Design review of a nanobody against a MerR family regulator

The target is a MerR family transcriptional regulator from Lactobacillales, and the sequence used may be just one domain of it. The site is mostly helical and rich in charged side chains, with aliphatic and aromatic residues among them and loops along its border. The binder is a 122-residue nanobody, numbered sequentially along its chain rather than by an antibody scheme. All structures and binding outcomes here are computed predictions, and none has been measured.

Target sequence: MIIDIALLKKMSVSIGEAANITGVPIRKLRYWEDKHIIQSVDEGLNKTRKFDYYEIKKIILIKELLDEGYTLEKAAEKVAIRIKNLQEAFDKMEQSQKEEPSSD

Starting nanobody: QVQLVESGGGSVQPGESLRLSCQASGRGIIILNTAWYRQAPGKQRELVARITLFDRTDYGDSAWGRFTISRDNTRNTVYLQMTSLNVEDTAVYYCNGVIYILGQGSGPGDYWGRGTQVTVSS

At the start, binder Ile30 in CDR1 lies on the target helix that carries Ala80, Ile81 and Lys84. In CDR2, binder Leu53 and Phe54 cover the next stretch of that helix, while Asp55 and Arg56 form salt bridges with target Lys9 and Glu43. CDR3 spans target His36 and the surface around Glu77. Each step is compared with the baseline, the best design so far, which is initially this nanobody.

Step 1 makes Arg56Asp/Tyr100Phe/Leu102Arg, and computed binding goes down sharply. In the baseline, CDR2 Arg56 rests on target Val41 and Asp52 and pairs with Glu43. In CDR3, Tyr100 covers target Ala76, Glu77 and Ala80, and Leu102 meets Glu77 and Ile81. The variant has no reliable pose. Placing an acid between two target acids is a plausible cause, but the lost hydroxyl and the new charge beside Ile81 could also contribute.

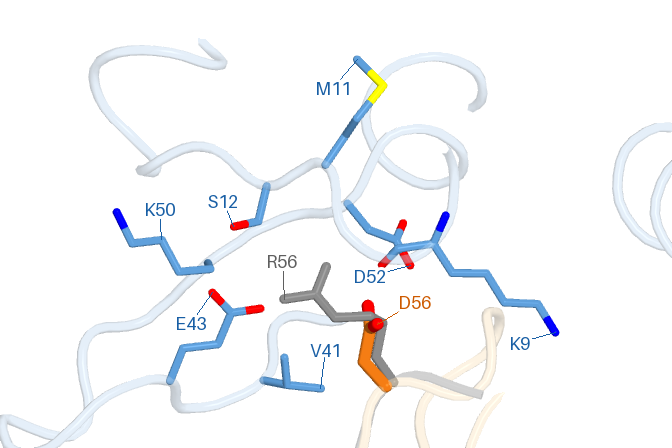
Arg56Asp laid onto the earlier pose near target Val41, Glu43 and Asp52, with the old side chain in gray, the new one in orange and target residues in blue. Throughout, dashed lines are the polar contacts of just the one model drawn; the text follows the consensus of the predictions, so the two can differ.

Step 2, Ile30Val, is expected to give a much weaker binder. Ile30 fits against target Ala80, Ile81 and the long side chain of Lys84. Valine is only one carbon smaller, yet the model can no longer place the nanobody with confidence, which suggests that this pose depends on a close fit there.

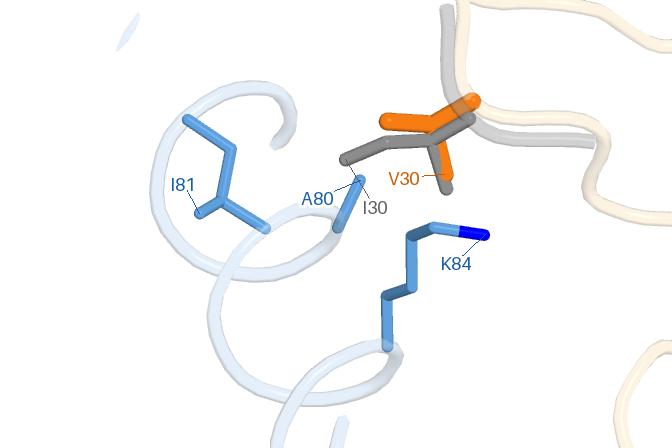
Ile30Val beside target Ala80, Ile81 and Lys84.

In step 3, Pro108Gln is predicted to destabilize the complex severely. This CDR3 proline lies against target His36, and no dependable pose emerges without it. Glutamine removes both a compact nonpolar ring and a constraint on the loop backbone, and either loss could matter.

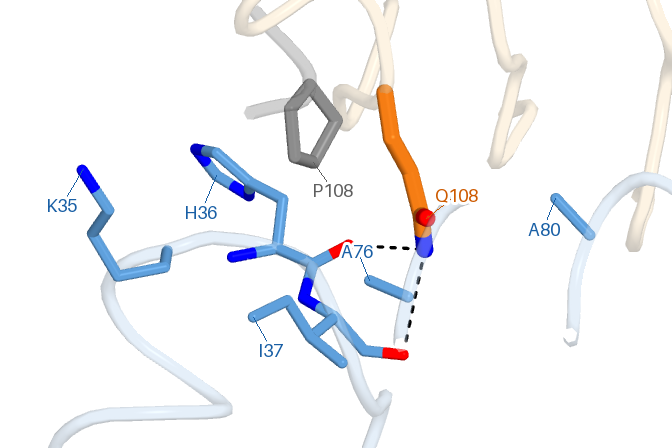
Pro108Gln with target His36 and nearby Lys35, Ile37, Ala76 and Ala80.

Step 4 introduces Gly105Phe, which is inferior by the score. Gly105 in CDR3 only grazes target Glu73, and the position of the variant is uncertain. The loop may need the backbone freedom of glycine, or it may lack room for a ring.

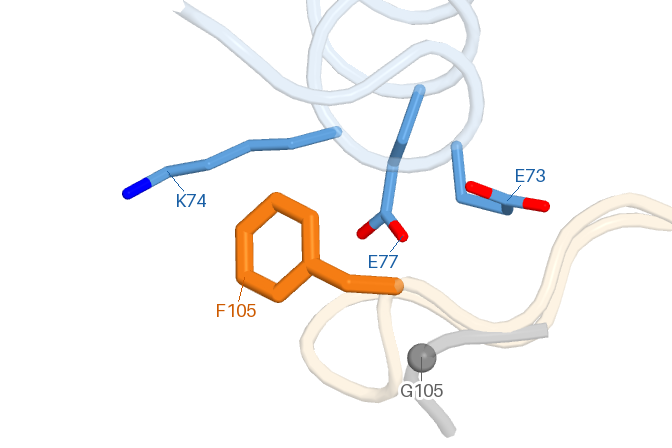
Gly105Phe near target Glu73, Lys74 and Glu77.

With Val98His in step 5, computed binding goes down. Val98 gives CDR3 a small nonpolar surface against target His36. A larger, polar imidazole probably fits that spot less well, although the pose is too uncertain to show how.

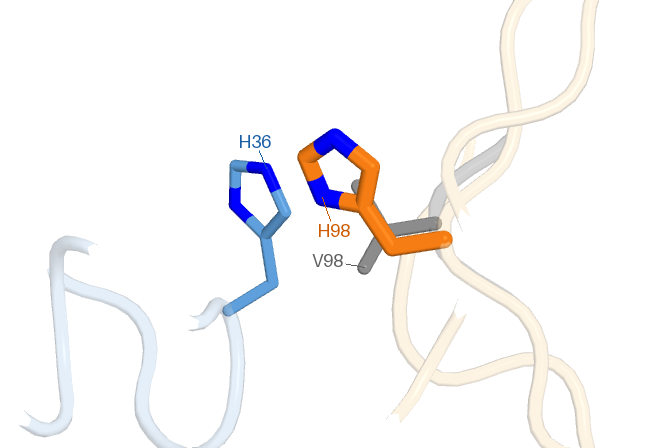
Val98His next to target His36.

Step 6 tries Gly105Arg, and the result is far inferior by the score. A positive charge might seem to suit target Glu73, which the glycine brushes, but there is no credible pose in which to see a pairing. Since an aromatic and a basic side chain both do poorly, the likelier problem is the loss of glycine itself.

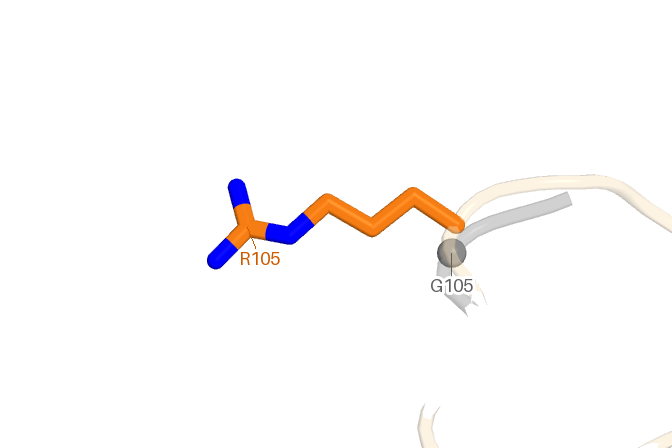
Gly105Arg, with no target residue close enough to be drawn.

Gly107Arg, in step 7, is predicted to destabilize the complex greatly. This CDR3 glycine also makes only glancing contact with target Glu73, and the variant again lacks a trustworthy pose. The added bulk or reduced flexibility may disturb the loop right beside binder Pro108.

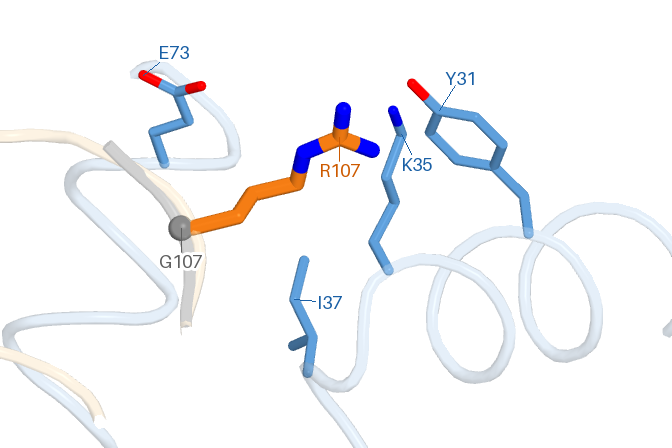
Gly107Arg laid onto the earlier pose, with target Tyr31, Lys35, Ile37 and Glu73.

Step 8 makes Phe54Leu, which is expected to be a weaker binder. The CDR2 phenylalanine sits among target Tyr54, Ile83, Gln87 and Phe90, a largely nonpolar patch with two aromatic rings. The leucine variant cannot be placed reliably. Leucine is still hydrophobic, so the patch probably calls for the size or flat face of a ring.

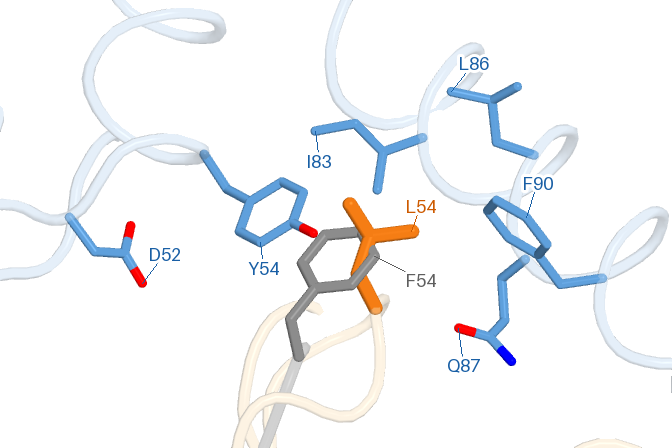
Phe54Leu among target Tyr54, Ile83, Gln87 and Phe90.

In step 9, Ile30Ala/Leu102His/Gly105Ile sends computed binding steeply down. The changes shorten one side chain that meets target Ile81, make another polar, and replace the glycine near Glu73. No convincing pose results. The earlier single changes make positions 30 and 105 suspects, but the three effects cannot be separated.

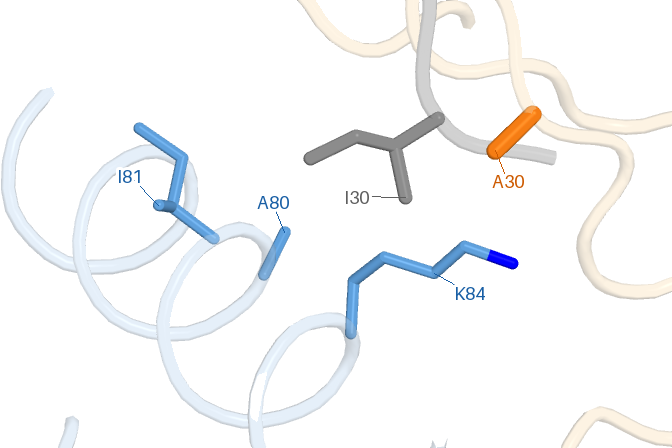
Ile30Ala laid onto the earlier pose, facing target Ala80, Ile81 and Lys84.

Step 10, Leu32Ser, is predicted to stabilize the complex. The CDR1 leucine makes only faint contact with target His36, Gln39 and Ala80, whereas serine hydrogen bonds to Gln39 and Lys58. A small side chain seems to suit this polar spot better than a bulky hydrophobic one. CDR2 also resettles: binder Thr52 gains a hydrogen bond to target Asp52, Leu53 reaches target Tyr54, and Phe54 reaches Leu8. Both Leu53 and Phe54 stop packing against Gln87, and Phe54 leaves Ile83. This variant becomes the baseline.

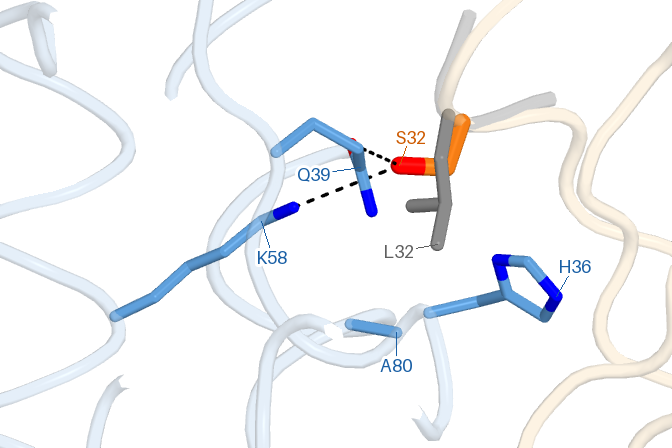
Leu32Ser with target His36, Gln39, Lys58 and Ala80.

Step 11 combines Gly28Arg/Ile30Tyr/Asp58Thr and is expected to be a far weaker binder. CDR1 position 28 has no lasting target contact before or after. Tyr30 keeps target Ala80 and Lys84 but loses Ile81. In CDR2, Thr58 removes an acid from beside target Asp42 and still touches that residue, but gives up the hydrogen bond to its backbone and the contact with Val41. Binder Phe54 also loses contact with target Asp52. These losses may add up, though none is isolated here.

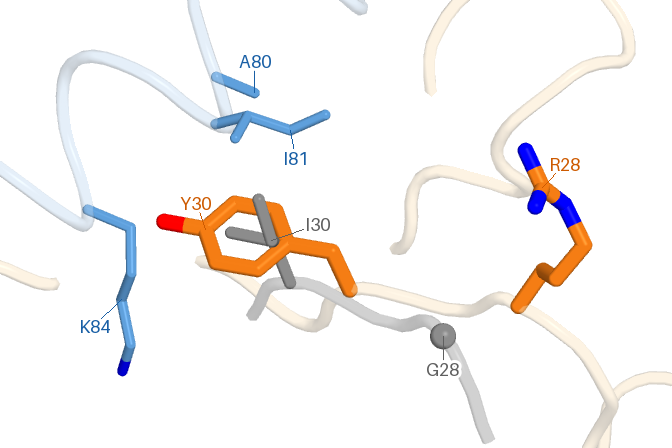
Ile30Tyr and Gly28Arg, with target Ala80, Ile81 and Lys84.

Step 12 takes Ile30Tyr alone, and it is inferior by the score. The ring again lies on target Ala80 and Lys84 without reaching Ile81, and a new salt bridge from binder Asp58 to target Lys47 does not make up the difference. In this pose, isoleucine appears to fit the helix better than either a smaller or a larger side chain.

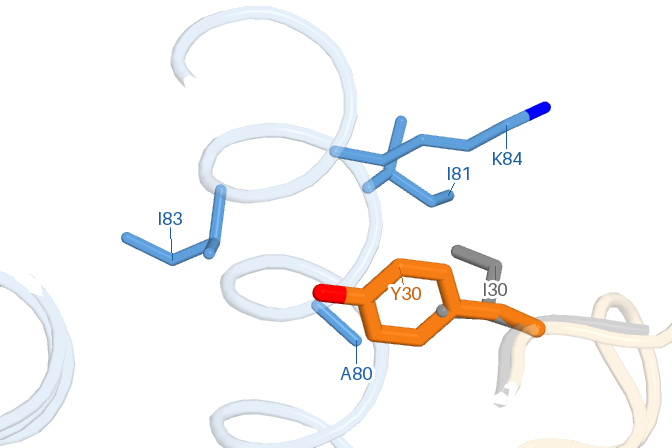
Ile30Tyr against target Ala80, Ile81, Ile83 and Lys84.

With Ile30Tyr/Ser32Pro/Asp58Thr in step 13, computed binding goes up. Tyr30 still misses target Ile81, Pro32 gives up the serine's hydrogen bonds and has no steady contact, and Thr58 only skims Val41 and Asp42. However, the whole pose shifts. Binder Leu53 now packs against target Ile83, while Phe54 trades Leu8 for Leu86 and takes over from Leu53 in making a backbone hydrogen bond to Gln87. The bond from binder Thr52 to target Asp52 is lost.

Proline may shape CDR1 so that CDR2 sits better on the helix, but no variant tests it alone, so the gain belongs to the combination. It does show that the serine's hydrogen bonds are dispensable in this setting, and that a change which is unfavorable alone can be part of a better design. All three changes enter the baseline.

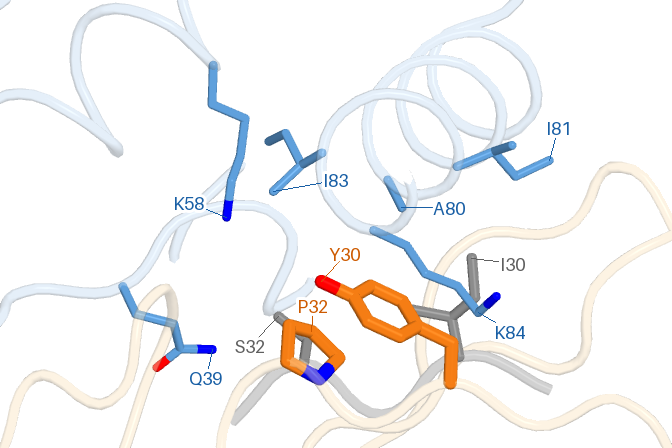
Ile30Tyr and Ser32Pro, with target Gln39, Lys58, Ala80, Ile81, Ile83 and Lys84.

Step 14 makes Gly28Arg by itself, and computed binding is essentially unchanged. Neither residue holds a contact with the target, so this CDR1 position seems tolerant in the current pose. The baseline keeps glycine.

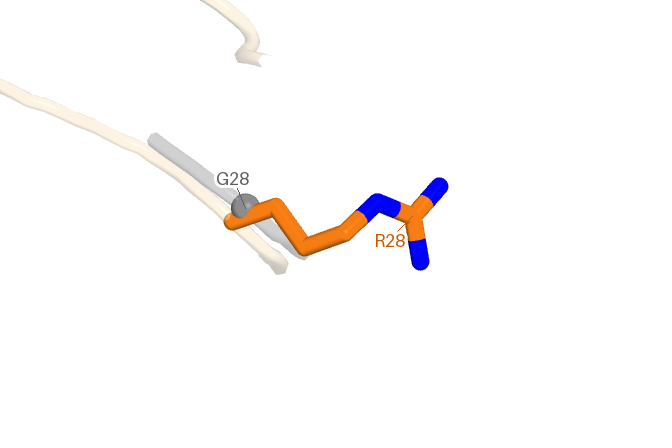
Gly28Arg, with no target residue near enough to show.

In step 15, Thr52Gly is superior by the score. Since the pose shifted, this CDR2 threonine has had no steady target contact, and glycine makes none either, so the contacts do not explain the gain. One possibility is that a freer backbone helps neighboring Leu53 and Phe54 settle. The change is carried forward.

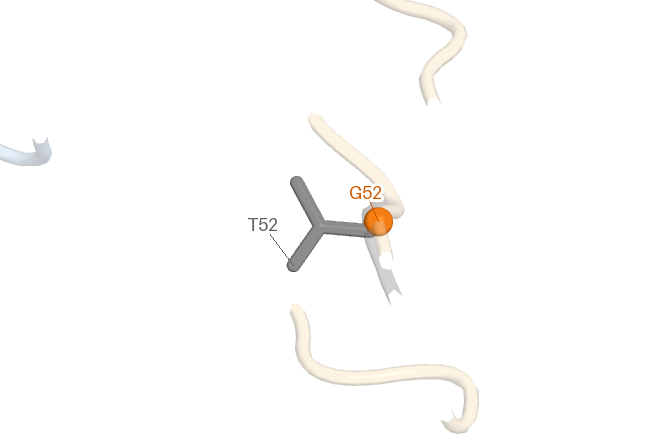
Thr52Gly, with no target residue within drawing range.

Step 16, Phe54Thr, is predicted to destabilize the complex substantially. The phenylalanine packs against target Tyr54, Leu86, Gln87 and Phe90 and bonds to Gln87 through its backbone. Threonine keeps only Tyr54 and adds a hydrogen bond to target Asp52, while binder Arg56 stops packing on that aspartate. As with leucine, the smaller side chain probably leaves too much of the patch uncovered, and one polar bond does not compensate.

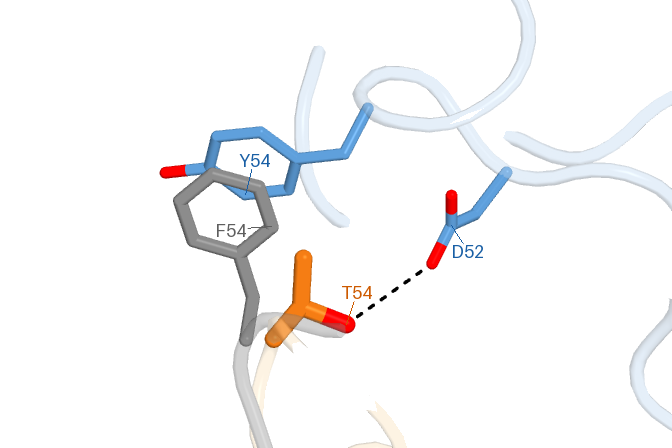
Phe54Thr near target Asp52 and Tyr54, with the old binder laid onto the new pose.

Step 17 applies Gly107Arg to the current baseline and is expected to give a weaker binder. Where glycine just brushes target Glu73, arginine forms a salt bridge with it, but also presses against the like-charged Lys35. Binder Arg56 gains contact with target Lys10, and Tyr100 loses Ala76. Repulsion and a disturbed CDR3 plausibly outweigh the salt bridge, which fits the earlier result at this position.

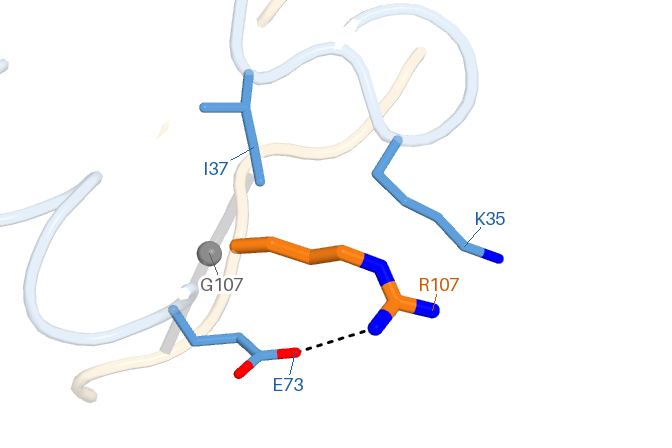
Gly107Arg with target Lys35, Ile37 and Glu73.

The best design overall is the one from step 15, which differs from the start by Ile30Tyr/Leu32Pro/Thr52Gly/Asp58Thr. It is expected to be a much stronger binder than the starting nanobody, and its interface is modelled with confidence.

Final nanobody: QVQLVESGGGSVQPGESLRLSCQASGRGIYIPNTAWYRQAPGKQRELVARIGLFDRTTYGDSAWGRFTISRDNTRNTVYLQMTSLNVEDTAVYYCNGVIYILGQGSGPGDYWGRGTQVTVSS

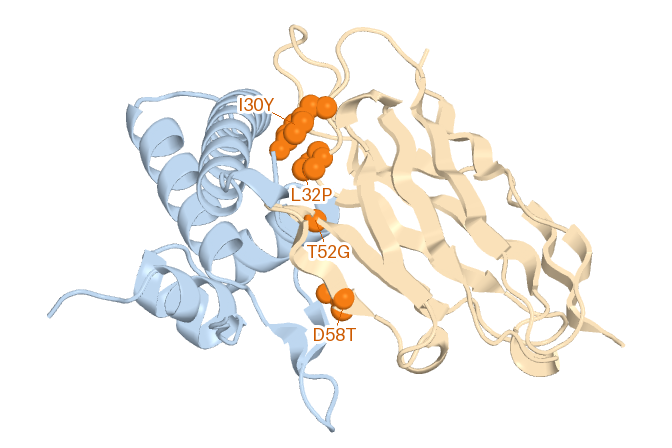
The whole final complex, with the target in pale blue, the binder in pale orange and the side chains that differ from the start as orange spheres.

For this target, the predictions favor a large aromatic side chain at binder position 54, covering target Tyr54, Leu86, Gln87 and Phe90, with Leu53 beside it on Tyr54 and Ile83. Position 30 needs substantial nonpolar surface against target Ala80 and Lys84: isoleucine in the earlier pose, or tyrosine when accompanied by Pro32 and Thr58. Serine or proline is preferred to leucine at 32, and glycine to threonine at 52 in the shifted pose. Binder Arg56 ends up paired with target Asp52, though it is never changed alone.

In CDR3, the predictions favor compact, nonpolar Val98 and Pro108 against target His36, and glycine at 105 and 107. Binder Tyr100 and Leu102 cover the helix from target Ala76 to Ile81, and the backbone of binder residues 103 to 105 hydrogen bonds to Glu77, although the individual worth of these contacts is untested. The changes to avoid are shrinking positions 30 or 54, putting larger polar side chains at 98 or 108, and replacing the glycines at 105 or 107 with bulky residues, even when a salt bridge to target Glu73 looks within reach.